The target is the antitoxin VbhA domain-containing protein from Mesorhizobium.

Target sequence: MPIRRKAEDSGVFDATEVALLNRVFDRLKVAGQSEHERETIASRILANYMAGVVDEDELVSVSKQALGR

Starting minibinder sequence: SEELMERVDAFIGTLAKLYSKEQIEEVSKYIYEKVDEYVEEYANNKELSEEEKIDRIVDDVKIDAIWYVIVHFNNV

Predicted structure:
Amino acid sequence: MPIRRKAEDSGVFDATEVALLNRVFDRLKVAGQSEHERETIASRILANYMAGVVDEDELVSVSKQALGR
Amino acid sequence: SEELMERVDAFIGTLAKLYSKEQIEEVSKYIYEKVDEYVEEYANNKELSEEEKIDRIVDDVKIDAIWYVIVHFNNV
């Protein structure tokens, strides 16, 4: 059984991961988005990331569905 | 617990490398509020060990904190 908490504590949400998630968030911004839409997108990006989608392009692709399409 | 707060403080320290002092003061306040909420949420749980509860709270707090900084500080 993997003890992922111990193996991942030092690397979880370090500067590289924050930069990745910020890049994904920036790529999903559209002109005229409400604050609620931005909050929803951020929540979806994090949910997908925690579900195991760690590639930037894949995160963008799967998180676009928060935009209604 | 003492372990929970140590892990939360360590995480805040990693964020401090990315954000200004004022930003860290803001998100730290949010983080500690979420810690209190999750401690209350897990207080009645008899299925999880204390270690498992701490792991879950730390993970949930990290997710909420990263959400907060992405939405509010968007300049890393």

All structures and binding effects described here are computed rather than measured.

## Variant 1

Problem: A quick check on binder mutation V76->N: is the prediction a gain, a loss or a wash?

Solution: A wash. This loop residue ends the binder, and neither valine nor the polar asparagine keeps a steady contact with the target. The parent sequence, meaning the best design so far, changes only when a variant improves on it.

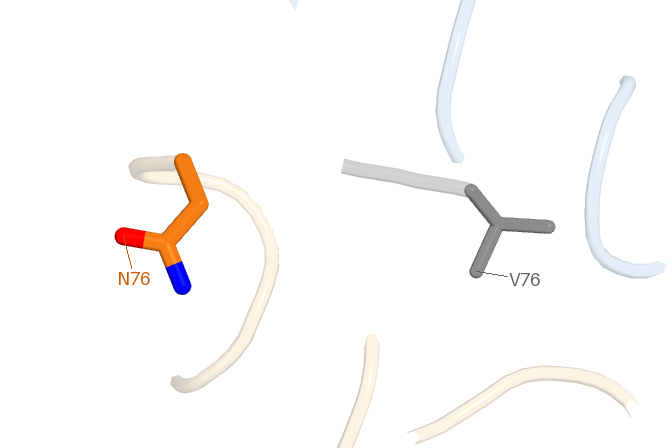
V76->N, with the old side chain gray and the new one orange; target residues, blue elsewhere, are too distant to be drawn. Here and below, any dashes link polar atoms that lie close in one sampled model; only those that persist from model to model count as bonds in the text.

## Variant 2

Problem: Which way does predicted affinity move with W67->Y?

Solution: Downward. On binder helix 3, W67 lies against target E39, A42, S43 and L46, hydrogen bonding to S43 and the backbone of E39. Tyrosine may be unable to reproduce that fit, though the variant has no reliable pose to confirm this.

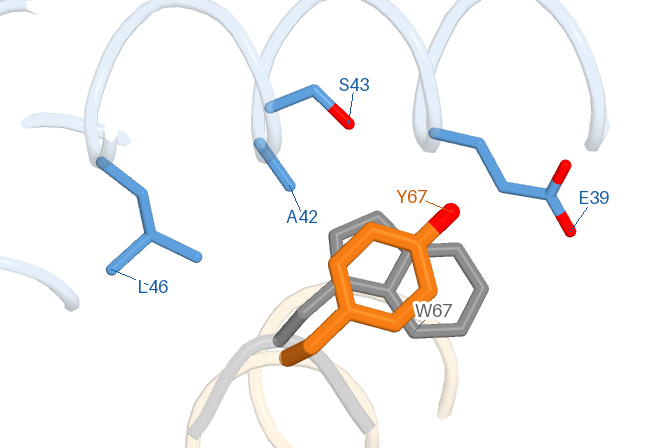
W67->Y with target E39, A42, S43 and L46.

## Variant 3

Problem: Would L18->E + I66->N be expected to bind less well than the parent sequence?

Solution: Yes, less well. Binder L18, on helix 1, meets target A15 and V18, while binder I66, on helix 3, meets target F13 and L46. Polar replacements probably suit these nonpolar partners poorly, but the new pose is uncertain and neither mutation can be blamed alone.

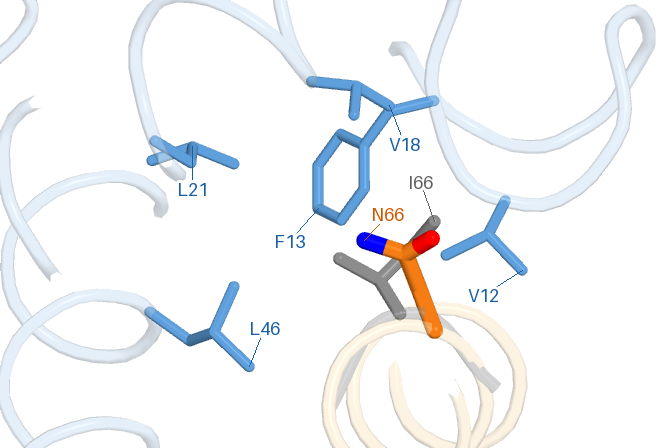
I66->N with target V12, F13, V18, L21 and L46.

## Variant 4

Problem: Does the L18->W variant hold the target more tightly in the model?

Solution: Seemingly not; its predicted grip loosens. Tryptophan is hydrophobic too, but may be too bulky where leucine rests against target A15 and V18. The variant cannot be placed with confidence, so this remains an inference.

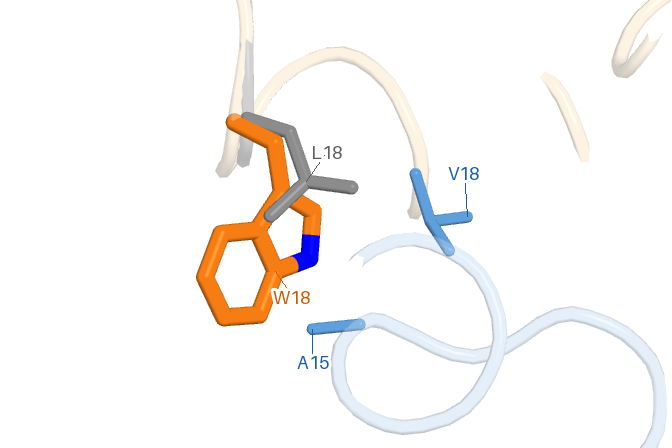
L18->W laid onto the parent's pose, beside target A15 and V18.

## Variant 5

Problem: Suppose we introduce N74->L. What happens to predicted binding?

Solution: It decreases. Binder N74, in the closing loop, only grazes target N22, D26 and K29. These polar and charged neighbors may prefer an amide to a greasy side chain, although there is no dependable pose for the leucine variant.

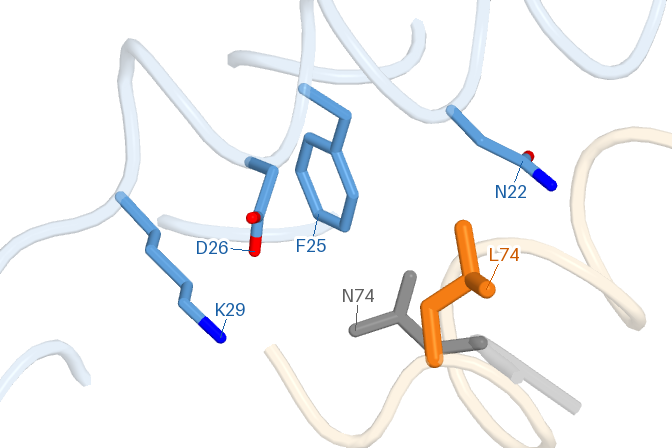
N74->L with target N22, F25, D26 and K29.

## Variant 6

Problem: Is V76->A a computed gain, loss or wash?

Solution: A wash. Alanine, like valine and asparagine, finds no lasting partner on the target, so the binder's last side chain appears to matter little.

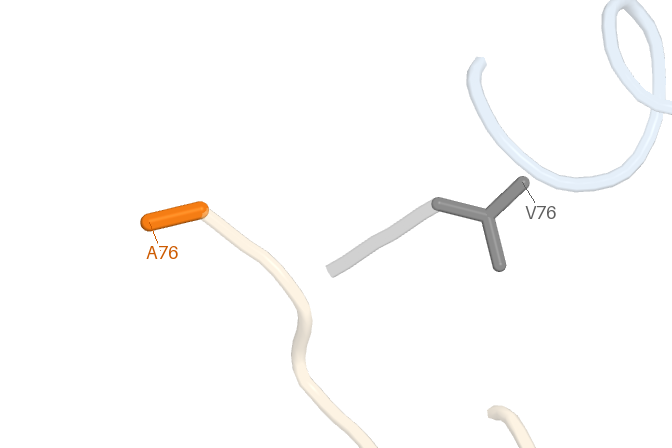
V76->A, with no target residue near enough to draw.

## Variant 7

Problem: In which direction does modelled affinity go with L18->K + D55->E?

Solution: Downward. Lysine puts a charge where binder L18 touches the nonpolar target residues A15 and V18, whereas binder D55, on helix 3, has no stable contact to lose. That makes lysine the likelier cause, but this variant, whose pose is unresolved, cannot separate the two.

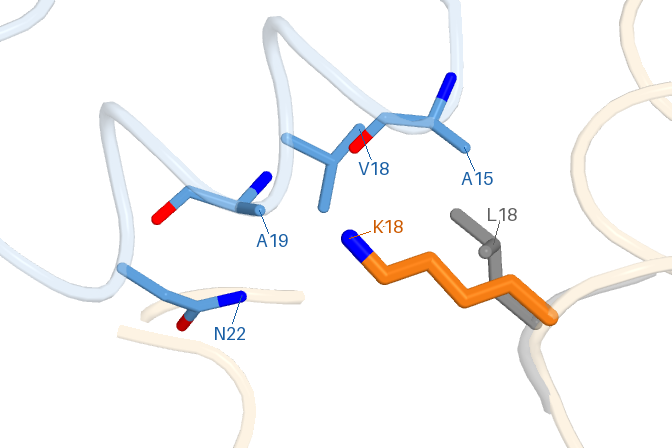
L18->K laid onto the parent's pose, beside target A15, V18, A19 and N22.

## Variant 8

Problem: Is D59->E + V71->N predicted to bind less well than the parent sequence?

Solution: Yes, less well. Both sit on binder helix 3, where D59 has no regular partner and V71 leans on target E39. Asparagine may give up that packing, and it generally favors helices only weakly. With paired mutations and no trustworthy pose, the cause stays open.

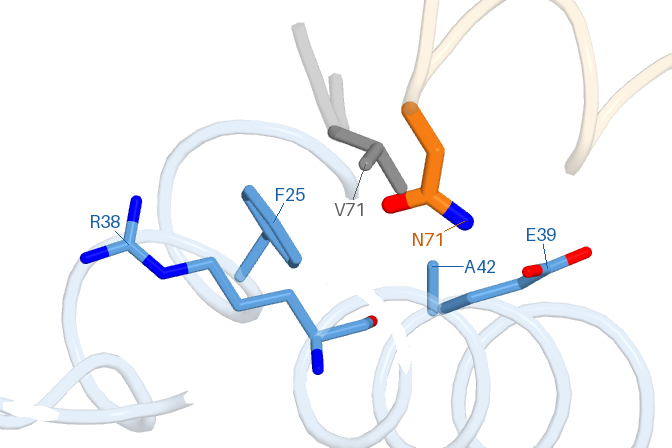
V71->N with target F25, R38, E39 and A42.

## Variant 9

Problem: Does I66->W give a tighter predicted hold on the target?

Solution: Apparently not; the modelled hold weakens. Binder I66 fits against target F13 and L46, and a large indole ring may crowd that space. No convincing pose emerges, but the result suggests that hydrophobicity alone is not enough here.

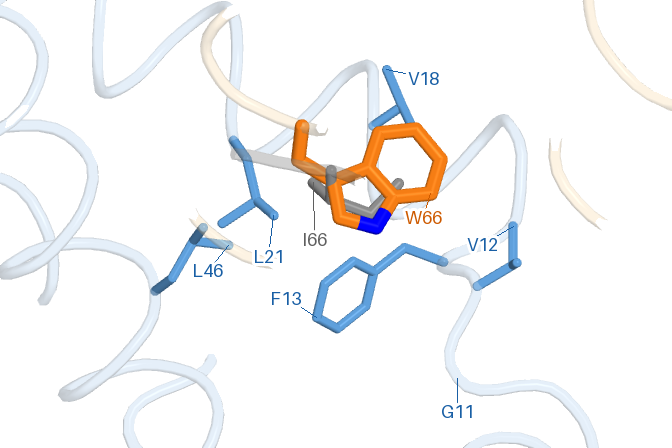
I66->W with target residues including F13, V18, L21 and L46.

## Variant 10

Problem: If we introduce D55->S, what is binding expected to do?

Solution: It stays put. Serine just brushes target D9, where the binder's aspartate has no steady contact, and binder N74 now settles against target N22. Neither change is enough to displace the parent sequence.

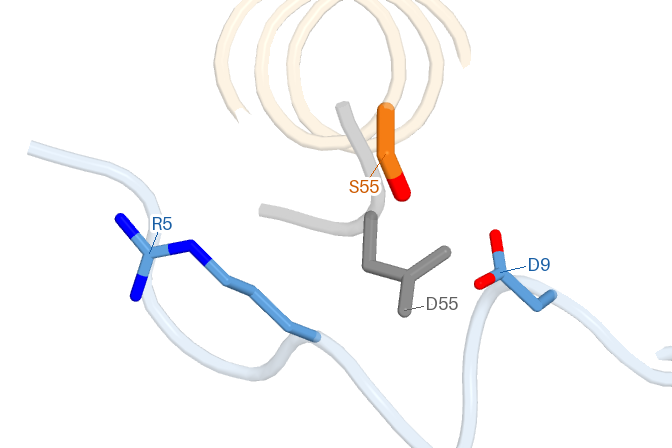
D55->S with target R5 and D9.

## Variant 11

Problem: A quick check on D55->E alone: predicted gain, loss or wash?

Solution: A wash. The longer acid comes near the like-charged target E8 at no apparent cost. This points to L18->K as the source of the loss in variant 7.

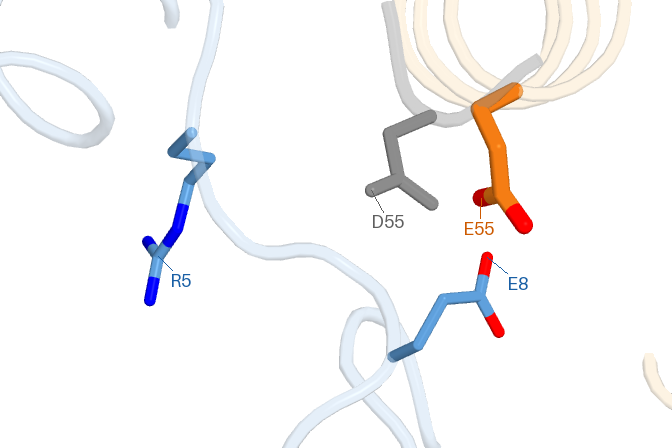
D55->E with target R5 and E8.

## Variant 12

Problem: Where does computed affinity move with I70->L?

Solution: Upward. On binder helix 3, isoleucine contacts target L21 and F25, while leucine contacts target L21, N22, A42 and L46. Binder K62 also gains a salt bridge to target D9. The two side chains are the same size, so branching farther from the backbone probably gives a better fit. This variant becomes the parent sequence.

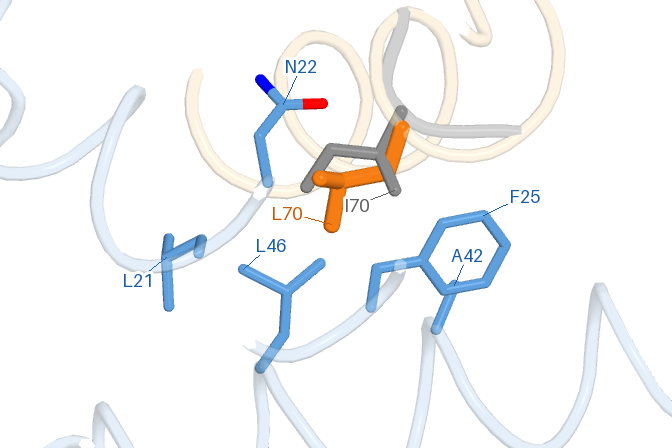
I70->L with target L21, N22, F25, A42 and L46.

## Variant 13

Problem: Would E6->Q bind less well than the parent sequence, according to the model?

Solution: No, about as well. Neither side chain engages the target from this spot on binder helix 1. Salt bridges from binder R7 and K62 to target D9 disappear, which suggests that they contribute little.

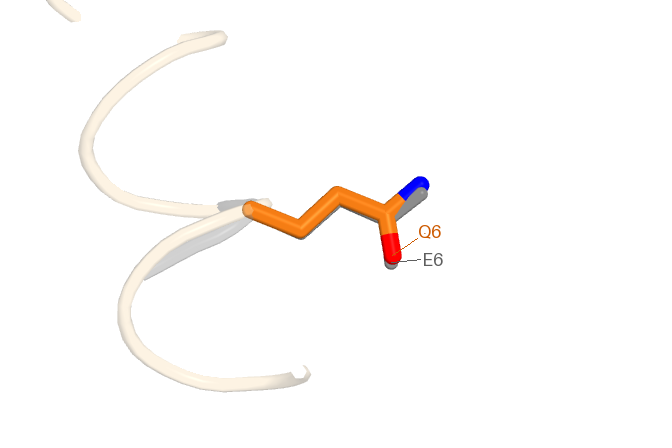
E6->Q, with no target residue within drawing range.

## Variant 14

Problem: With binder L70 in place, does W67->Y tighten the predicted grip?

Solution: Seemingly not; it loosens again. Tyrosine still lies against target E39, A42 and L46, but loses tryptophan's packing on target S43 and its hydrogen bonds. It may retain aromatic bulk without the interactions that compensate for it. Elsewhere, the salt bridges to target D9 vanish, binder R56 nears the like-charged target R4, and binder D59 meets target E8.

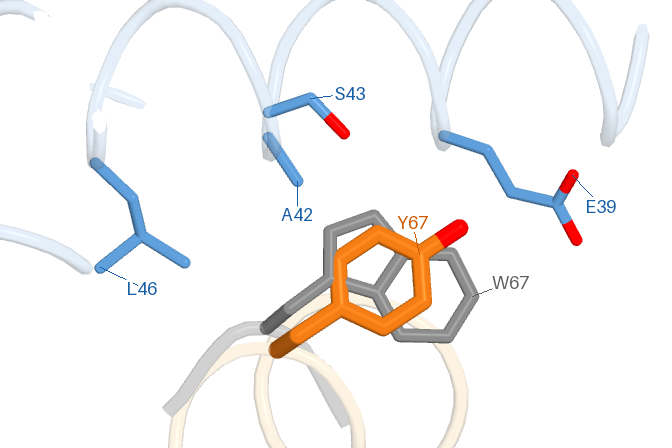
W67->Y beside target E39, A42, S43 and L46.

## Variant 15

Problem: Say we make I66->Y + F73->A. What happens to modelled binding?

Solution: It falls sharply, leaving no credible pose. Binder F73, in the closing loop, has no consistent target contact, while binder I66 sits against target F13 and L46. Tyrosine may crowd that site, as suspected for tryptophan, but removing the phenylalanine ring could also unsettle the binder itself.

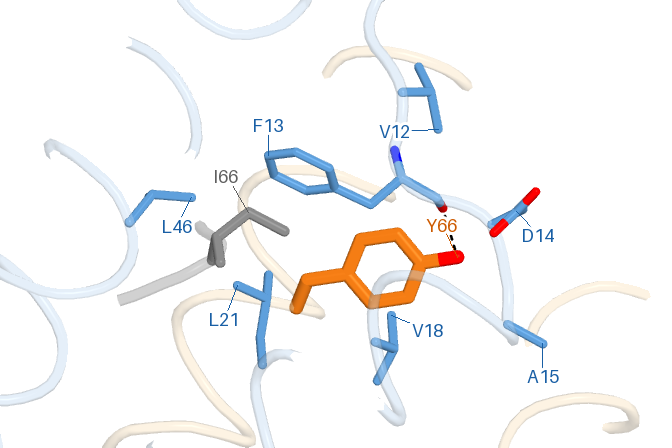
I66->Y with target residues including F13, V18, L21 and L46.

## Variant 16

Problem: Does W67->I + V76->N come out as a predicted gain, loss or wash?

Solution: A gain. Binder I67 packs against target A42, S43 and L46 without tryptophan's hydrogen bonds, and binder N76 stays free. Binder K17, I63 and V71 pick up target A15, L46 and R38, respectively, while the salt bridges to target D9 are lost.

Since V76->N alone is neutral in the starting sequence, W67->I is the likelier contributor. A compact aliphatic residue may let the helices settle together better than either aromatic does. Both mutations enter the parent sequence.

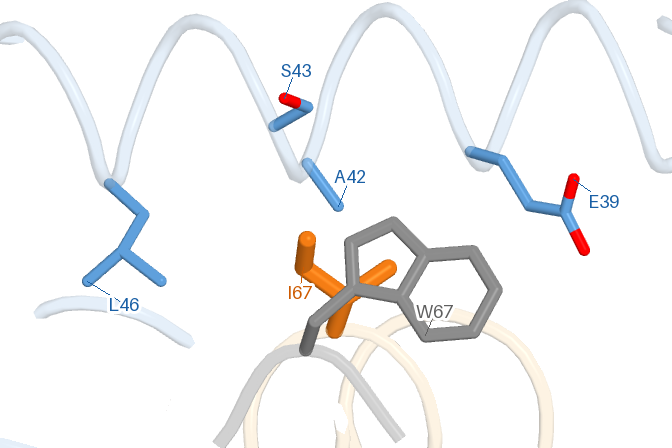
W67->I with target E39, A42, S43 and L46.

## Variant 17

Problem: Which way does T14->E shift the expected affinity?

Solution: Upward. On binder helix 1, threonine scarcely reaches target F13 and A15. Glutamate rests on target D14 and hydrogen bonds to the backbone of target A15, while binder L18 adds a contact with target A19. The longer reach and the backbone bond plausibly outweigh having another acid nearby. The parent sequence takes on T14->E.

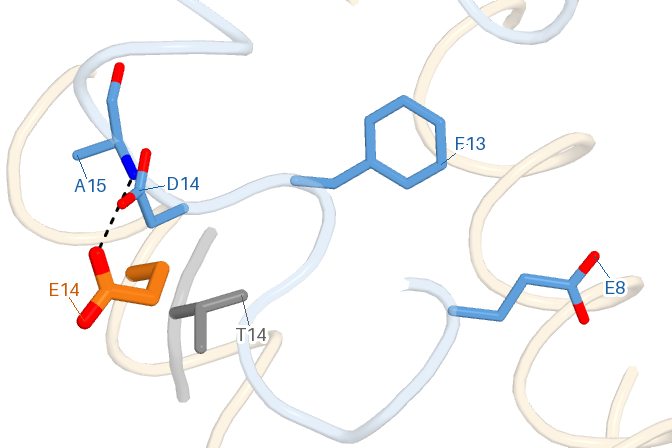
T14->E with target E8, F13, D14 and A15.

## Variant 18

Problem: Is I66->M + L70->I modelled to hold on more tightly?

Solution: Seemingly not; its predicted grip loosens greatly. Binder M66 keeps target F13 but loses V18 and L46, and binder I70 keeps target L21, F25 and A42 but loses N22.

The pose shifts too. Binder E14 gives up target D14 and its backbone hydrogen bond, and binder L15 leaves target V18. New contacts with target V12 and F25 apparently fail to compensate. Undoing I70->L probably hurts, but methionine's share cannot be separated.

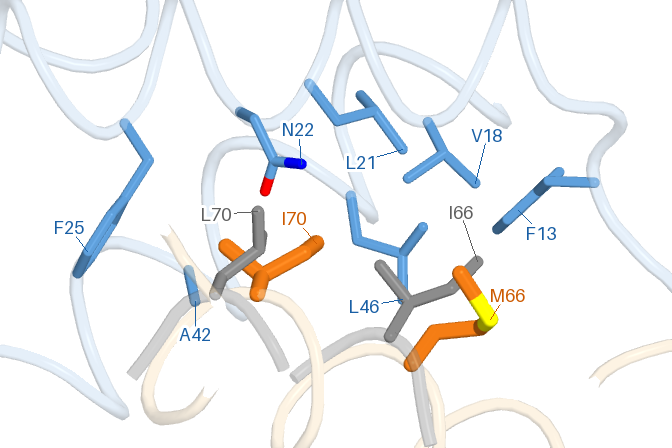
I66->M + L70->I with target F13, V18, L21, N22, F25, A42 and L46.

## Variant 19

Problem: Suppose we introduce D59->Y + I63->W. How does predicted binding respond?

Solution: It stays put. On binder helix 3, Y59 skims target M50, where aspartate has no steady partner. Binder W63 keeps isoleucine's contact with target L46 and trades target M50 for A47. This region seems to tolerate the pair of rings without rewarding them, and the parent sequence stands.

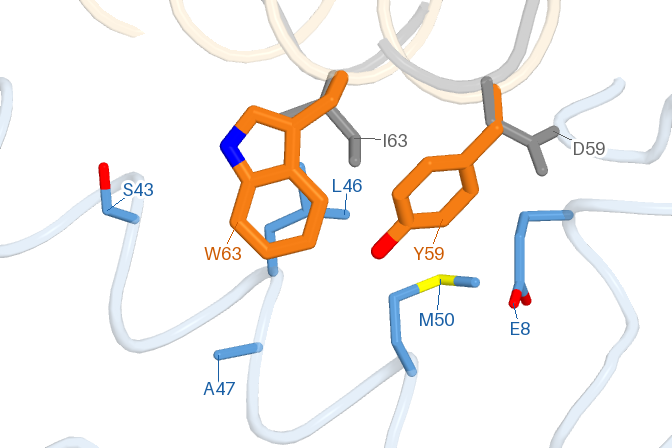
D59->Y + I63->W with target E8, S43, L46, A47 and M50.

## What the predictions favor

The best design is variant 17, which carries T14->E + W67->I + I70->L + V76->N and is predicted to bind far better than the start.

Final sequence: SEELMERVDAFIGELAKLYSKEQIEEVSKYIYEKVDEYVEEYANNKELSEEEKIDRIVDDVKIDAIIYVLVHFNNN

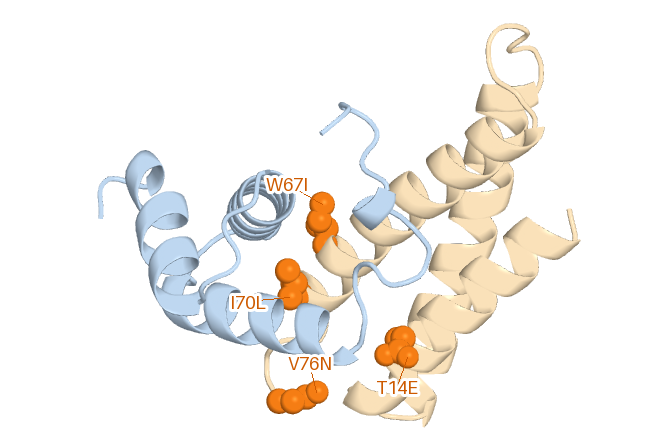
The final complex, with the target pale blue, the binder pale orange and side chains that differ from the start as orange spheres.

The predictions favor a hydrophobic face on binder helix 3, built from medium-sized aliphatic side chains. Binder I66 covers target F13, V18 and L46, binder I67 covers target E39, A42, S43 and L46, and binder L70 covers target L21, N22, F25 and A42. Binder I63 and V71 flank them. On helix 1, the favored residues are leucine at 18, against target A15, V18 and A19, and glutamate at 14, which can accept a hydrogen bond from the target's backbone.

The predictions disfavor tryptophan at binder positions 18 and 66, tyrosine at 67, leucine at 74 and probably lysine at 18. Glutamate at 18, asparagine at 71 and the other replacements at 66 lose only in pairs, so the case against them is less certain. The changes tried at binder positions 6, 55 and 76 matter little on their own, and salt bridges to target D9 appear dispensable. Above all, this target seems to want nonpolar side chains of the right shape, supported by a well-placed backbone hydrogen bond.